# A nanobody interface on a JAB domain protein

The target is a JAB domain-containing protein from the TACK group of archaea, and the sequence shown may be just one domain of it. The site combines a helical face with a neighbouring strand and the loop that follows it.

Target: MKVSMGRMLLEAMLGLAREQHPHEVVLLLRGRTKGDTVRVEDFLVPPLAVGGSGFAEFPLHMLPIDFSIVGTAHSHPSGVLRPSVGDLNHFYGRIMILLAHPYTLTKAAAFNARGERLPIEVRD

Starting nanobody (VHH, 123 residues): QVQLVETGGGLVQAGGSLRLSCAASGSISSIYFMGWFRQAPGKEREFVATIMLGSSFTYYADSVKGRFTISRDNGKNMVYLQMHSLKPEDTAIYYCAAGSLAGIGSAEYWQYWGQGTQVTVSS

Backbone model:
Amino acid sequence: MKVSMGRMLLEAMLGLAREQHPHEVVLLLRGRTKGDTVRVEDFLVPPLAVGGSGFAEFPLHMLPIDFSIVGTAHSHPSGVLRPSVGDLNHFYGRIMILLAHPYTLTKAAAFNARGERLPIEVRD
Amino acid sequence: QVQLVETGGGLVQAGGSLRLSCAASGSISSIYFMGWFRQAPGKEREFVATIMLGSSFTYYADSVKGRFTISRDNGKNMVYLQMHSLKPEDTAIYYCAAGSLAGIGSAEYWQYWGQGTQVTVSS
Repeated sequence: MKVSMGRMLLEAMLGLAREQHPHEVVLLLRGRTKGDTVRVEDFLVPPLAVGGSGFAEFPLHMLPIDFSIVGTAHSHPSGVLRPSVGDLNHFYGRIMILLAHPYTLTKAAAFNARGERLPIEVRD
Repeated sequence: QVQLVETGGGLVQAGGSLRLSCAASGSISSIYFMGWFRQAPGKEREFVATIMLGSSFTYYADSVKGRFTISRDNGKNMVYLQMHSLKPEDTAIYYCAAGSLAGIGSAEYWQYWGQGTQVTVSS
């Protein structure tokens, strides 16, 4: 399994994480699965992270309509580009993308539910 | 529901400047993003810029980065698009959009739309 996404989209996610640093940002990812590839096409930003713990509830009526949620992304202000046990316990969807300080293109990584790293193909 | 009204469009010479305004009214408590799209004749709407309400996060299409600035008025439901160094290819109807989702690559994720304001850049 591999992840595909546009450069503009990845740069927007990294930019949002950089703006919120050192606070953690949590995103929902929209897209589709095509063959062995998860194509990420957009992201959703929760209104506010409750207690600064990351994931805030989206309006629930939108989530049931949008079955295209393929995973999550969140930031690691520490710069660690590996999921914690807590990250894996809150795994949602098919993939998890980590965005680590200093939030450059090389500081993004994708993982499956077992914490195994997945390749990211960045499209121009 | 949410209503968006754009103002500030018009005719401007190439190299000139223009400022668009978008007023939001109605049930705005669930709106977290506002942004600008544009549509030239015979083309699909394209993303221009977005701002996350309640933060300083902004994002721009490559074609306008460095020339356009999106901003909001604190305490008001107003969003602005300041355009500088305008080019004939910036000629389009400019639409204000709003929603609880960021559709950076696609207009379909934006929930609310204004009626648009025409911007014409003469050579």

Numbering is sequential along each chain and follows no antibody scheme. Every structure here is computed, and every gain, loss or neutral effect is an estimate rather than a measurement.

The target's helix presents M8, A12, G15, L16 and E19 to the binder's CDR2. Its strand and loop, from D42 to P47, meet CDR3 and CDR1, with the target's R30 nearby. Each step makes one or more substitutions in the binder and is compared with the baseline, the best design up to that point.

## The strand and the helix

Step 1 makes G103L in CDR3, and predicted affinity decreases. The glycine only grazes the target's D42, and the leucine variant cannot be placed reliably. A plausible reading is that a bulky, nonpolar side chain fits poorly beside the charged D42 and R30. The starting design remains the baseline.

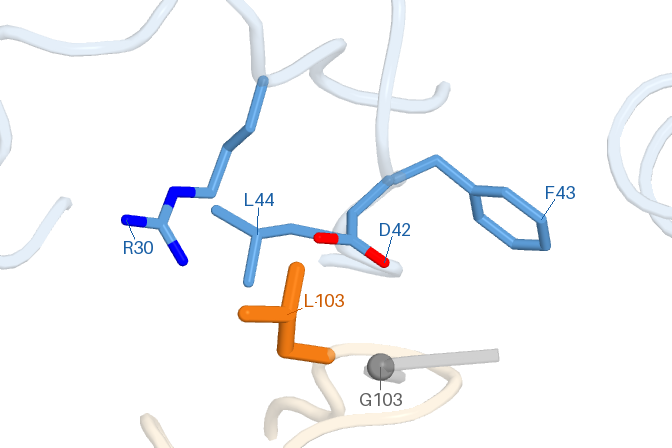
G103L near the target's R30, D42, F43 and L44, with the old side chain in gray, the new one in orange and target residues in blue. In every panel, a dashed line is a polar contact in that particular model; a bond that most other predictions lack is treated as absent in the text.

Step 2, S55D+F57Y+G103K, changes CDR2 and CDR3 and scores far below the baseline. Beforehand, S55 brushes the target's Q20 and F57 lies across its G15, L16 and E19. Afterwards the pose is too uncertain to read. The aspartate might repel the target's E19, or the lysine might crowd position 103, but the causes cannot be separated. All three are dropped.

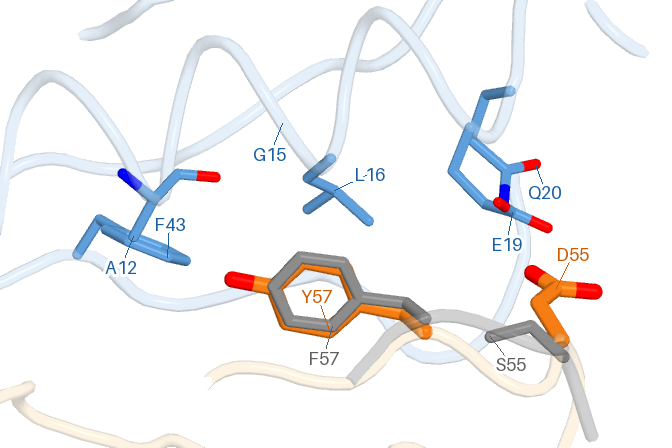
F57Y and S55D near the target's L16, E19 and Q20, with the variant laid onto the earlier design's pose.

Step 3 combines Y32W in CDR1 with S100I+I104T in CDR3, and predicted affinity is much lower. In the baseline, Y32 rests on the target's P47 and S100 skims V45, while I104 fits against M8, A12 and F43. Again no dependable pose emerges. Threonine brings a hydroxyl to a nonpolar patch, which may be costly, although the two enlarged side chains could also be responsible. None is kept.

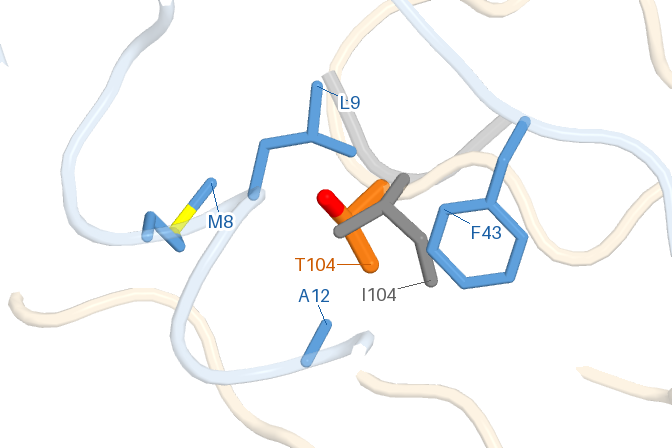
I104T beside the target's M8, L9, A12 and F43.

Step 4 makes F57W+G103S+I104V, and predicted affinity increases. W57 stays against the target's L16 and E19 and hydrogen-bonds to the backbone of A12, something a phenylalanine side chain cannot do. S103 hydrogen-bonds to the target's R30 and D42, suggesting that a small polar group suits this spot. The shorter V104 gives up M8 and A12 but keeps F43, now with a backbone-to-backbone hydrogen bond.

The rest of CDR3 engages too: A102 pairs its backbone with that of the target's V45, the G105 backbone bonds to D42, and S106 bonds to R30. The loop appears to lie along the target's strand much as an extra strand would. The credit belongs to the set, which becomes the baseline.

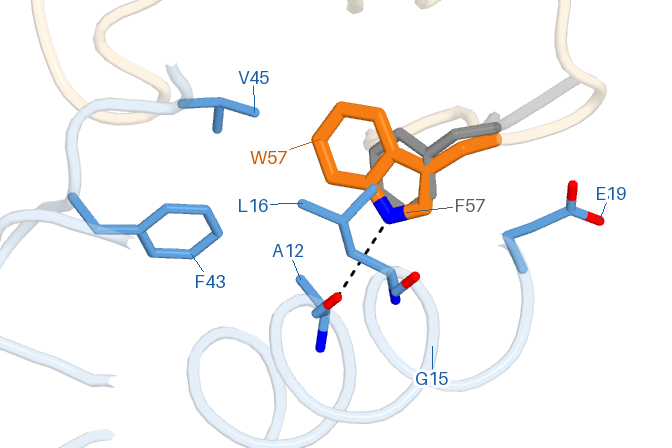
F57W with the target's A12, G15, L16 and E19.

## CDR3 along the strand

With A102V in step 5, predicted affinity increases greatly. Position 102 keeps the same backbone hydrogen bond with the target's V45. Elsewhere, the binder's Y59 reaches L9 and its D62 leaves M8, while a backbone bond to the target's D42 is lost at V104 and gained at S106. These small exchanges do not explain so large an effect. One possibility is that valine, being β-branched, favors the extended shape that strand pairing requires. V102 is carried forward.

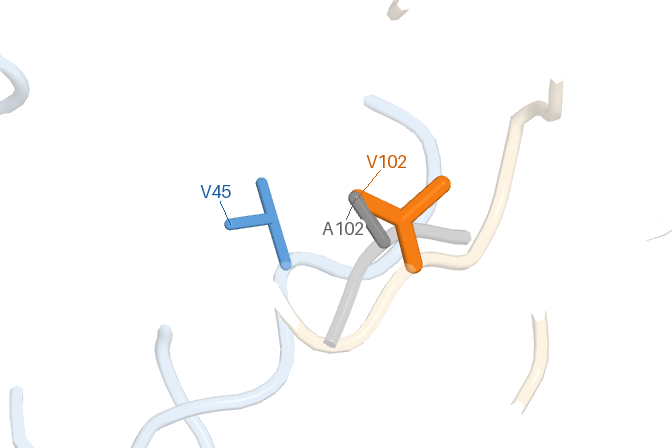
A102V next to the target's V45.

Step 6 makes L101F+G105R, and the predicted effect is positive. L101 touches the target's P46, P47 and L63, whereas F101 covers the continuous run from L44 to P47. A flat aromatic ring is generally a good partner for prolines and aliphatic side chains. R105 retains the glycine's backbone bond to the target's D42, leans against L9 and D42, and hydrogen-bonds to the backbone of E41.

Nearby, V102 settles against V45 and V104 regains its bond to D42, although S106 loses a bond to D42 and Y32 leaves P47. In CDR2, S55 now meets E19. Both substitutions enter the baseline, their separate contributions unknown.

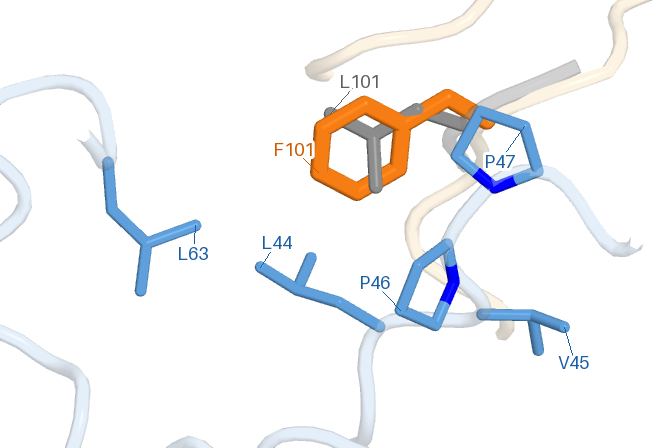
L101F with the target's L44, V45, P46, P47 and L63.

Step 7, S106W, is predicted to be harmful. The serine hydrogen-bonds to the target's R30, while the tryptophan lies against D42 instead. The binder's S103 also loses its bond to R30, and a new contact between F101 and the target's L63 evidently does not compensate. The large ring probably disrupts the polar network around R30, so serine stays.

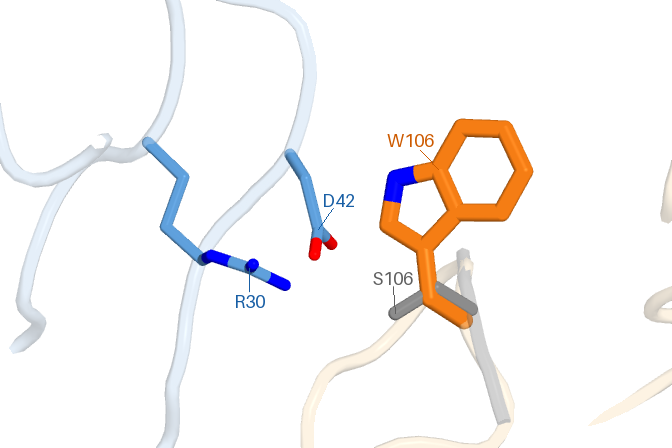
S106W near the target's R30 and D42.

## The rim of the interface

In step 8, S56R in CDR2 leaves predicted affinity essentially unchanged. The serine hydrogen-bonds to the target's E19, which the arginine hardly reaches. Opposite charges in the same neighbourhood do not guarantee a salt bridge. The baseline stands.

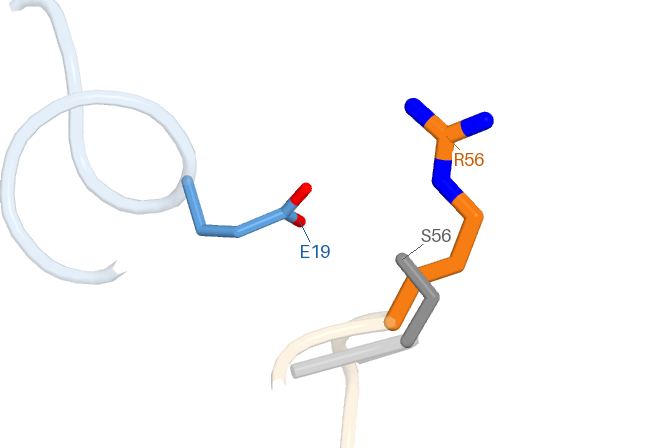
S56R beside the target's E19.

Y32R in CDR1, step 9, is predicted to be harmless. The tyrosine, by now resting on the target's V50, gives way to an arginine that hydrogen-bonds to the backbone of P46. The exchange brings no clear advantage and is not adopted.

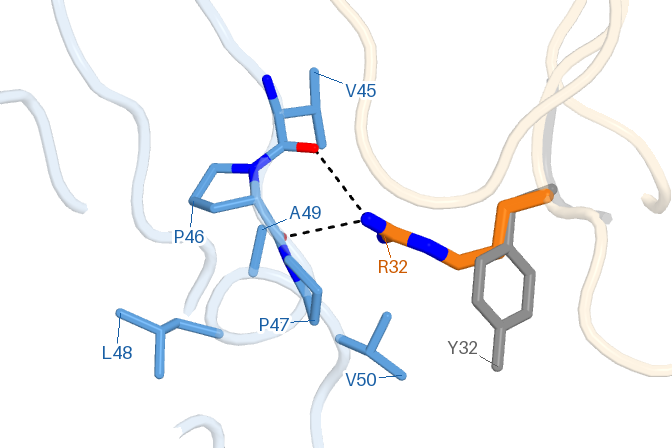
Y32R along the target's loop from V45 to V50.

Step 10 tries R105K in CDR3 and scores about level with the baseline. Lysine preserves the contacts with the target's L9 and D42 and the backbone bond to D42, but loses the bond to the E41 backbone. That bond therefore seems dispensable, and either long, basic side chain serves. Arginine remains.

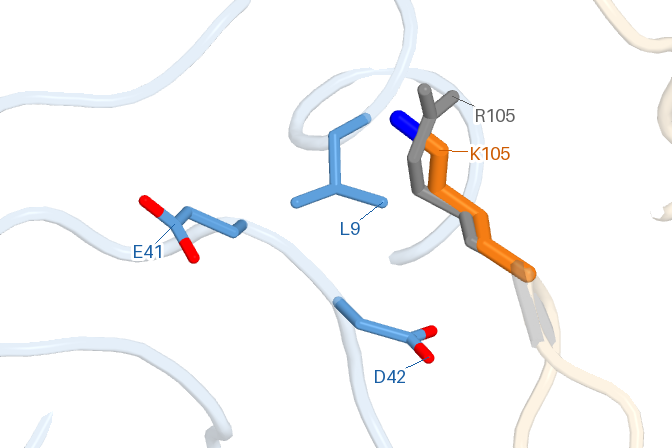
R105K with the target's L9, E41 and D42.

For Y32F, step 11, the predicted effect is neutral. The contact with the target's V50 disappears, and phenylalanine finds no lasting partner. Together with step 9, this suggests that position 32 contributes little in this baseline. The tyrosine stays.

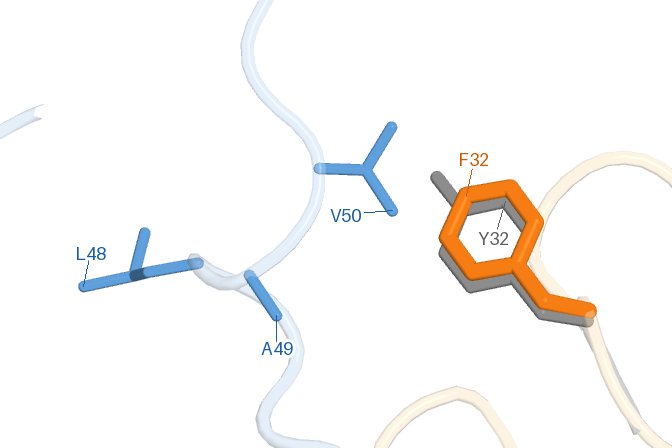
Y32F near the target's L48, A49 and V50.

Step 12 makes M52K+S56R in CDR2, and predicted affinity holds steady. K52 touches the target's L16 as the methionine does and adds a hydrogen bond to Q20. R56 again trades the serine's bond to E19 for a glancing contact, and F101 picks up the target's L63. Exposed hydrogen bonds compete with water, which may be why the new one brings no net gain. The pair is not kept.

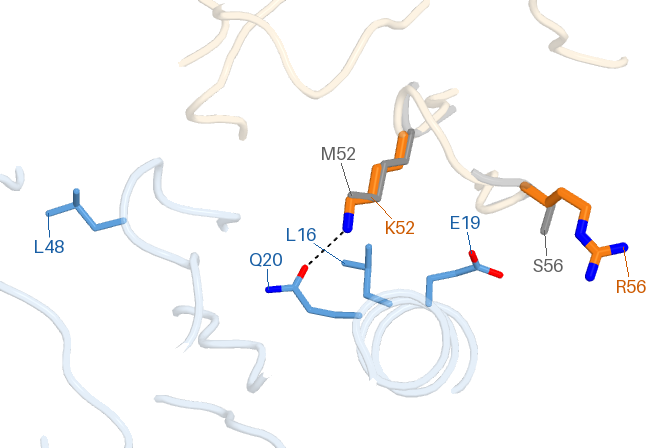
M52K and S56R near the target's L16, E19 and Q20.

## The helical face and the nonpolar loop

Step 13 combines W57Y in CDR2 with F101L+Y109F in CDR3, and predicted affinity decreases sharply. In the baseline, W57 covers the target's A12, G15 and L16, F101 covers L44 to P47, and Y109 touches L44 and P64 while hydrogen-bonding to D66. The variant has no trustworthy pose. Shrinking two side chains and removing a hydroxyl may weaken several anchors at once, but none can be singled out. The set is discarded.

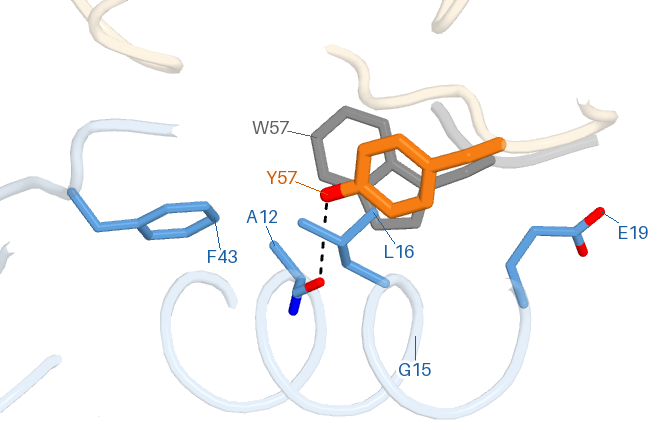
W57Y with the target's A12, G15, L16 and E19.

Step 14, W57F alone, scores below the baseline. Phenylalanine still touches the target's A12 and L16 but loses G15 and the hydrogen bond to the A12 backbone. The binder's M52 also leaves L16, while the S56 backbone gains a bond to E19. This step isolates tryptophan's advantage, which probably comes from its broader ring and its NH donor. W57 is retained.

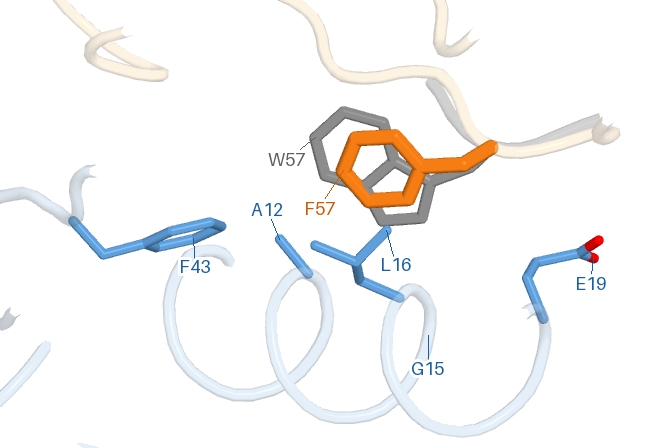
W57F against the target's A12, G15, L16 and E19.

Step 15, M52K+S56R+A107S, yields about the same predicted affinity as the baseline. K52 keeps the contact with the target's L16, this time without a bond to Q20, and R56 again only skims E19. Neither alanine nor serine at CDR3 position 107 engages the target consistently. These positions appear tolerant, and nothing is carried forward.

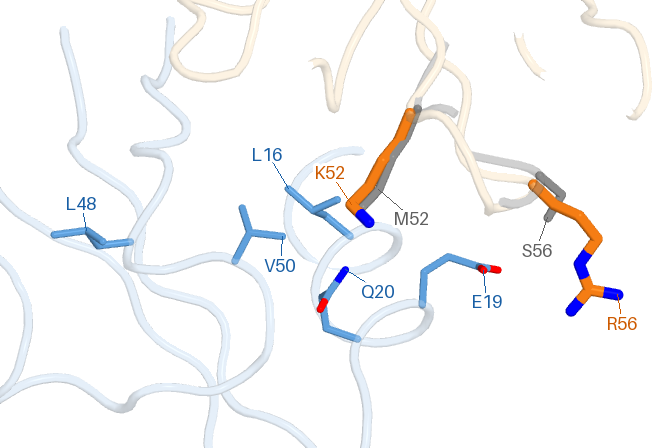
M52K and S56R with the target's L16, E19, Q20, L48 and V50.

Step 16 pairs F33V in CDR1 with S56G in CDR2, and the predicted effect is strongly negative. F33 rests on the target's V45 and S56 bonds to E19, but neither replacement holds a contact. S55 also leaves E19, and W57 loses G15 and its bond to A12. Since S56R gives up the serine's hydrogen bond harmlessly, the loss of the F33 ring or a CDR2 loosened by glycine is the likelier cause. Both substitutions are rejected.

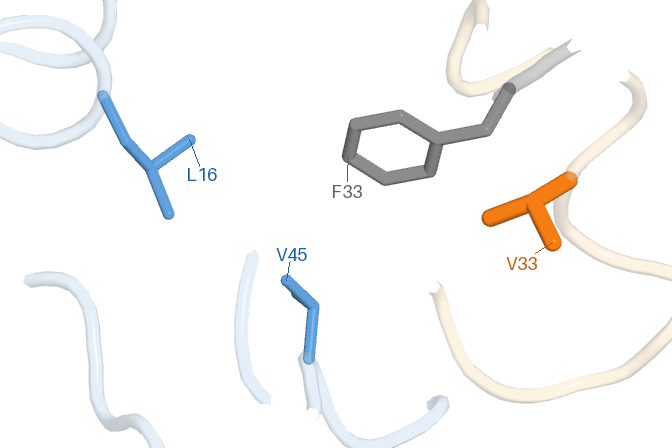
F33V near the target's L16 and V45.

## The whole interface

The best design is the one from step 6, carrying F57W+L101F+A102V+G103S+I104V+G105R. Its predicted affinity is far higher than that of the start, and its interface is modelled with confidence.

Final nanobody: QVQLVETGGGLVQAGGSLRLSCAASGSISSIYFMGWFRQAPGKEREFVATIMLGSSWTYYADSVKGRFTISRDNGKNMVYLQMHSLKPEDTAIYYCAAGSFVSVRSAEYWQYWGQGTQVTVSS

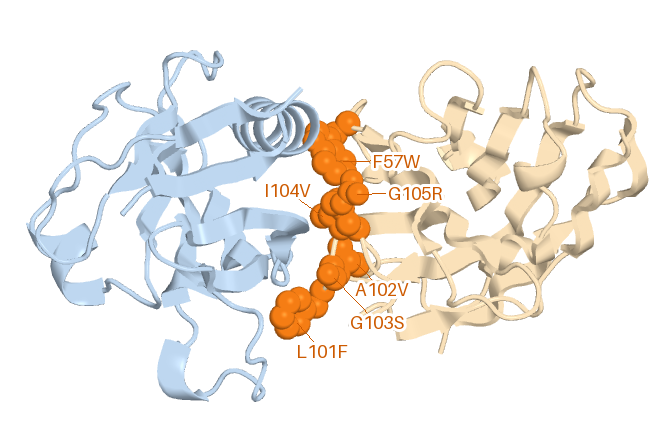
The final complex, with the target in pale blue, the binder in pale orange and the side chains that differ from the start as orange spheres.

The predictions favor a CDR3 that pairs its backbone with the target's F43 and V45 through valines at 104 and 102, with valine at 102 the clearest single gain. They favor small polar side chains at 103 and 106, facing the target's R30 and D42, and accept arginine or lysine at 105. On the helix, they prefer tryptophan at 57. The binder's F33, F101 and Y109 cover the nonpolar stretch from L44 to P47 and seem worth preserving, although none is tested alone.

Positions 32, 52 and 107 tolerate the changes tried, as 56 tolerates arginine, but extra positive charge at this rim brings no predicted gain. The changes to avoid are bulk at 103 or 106, a smaller ring at 57, and trimming several contacting side chains at once.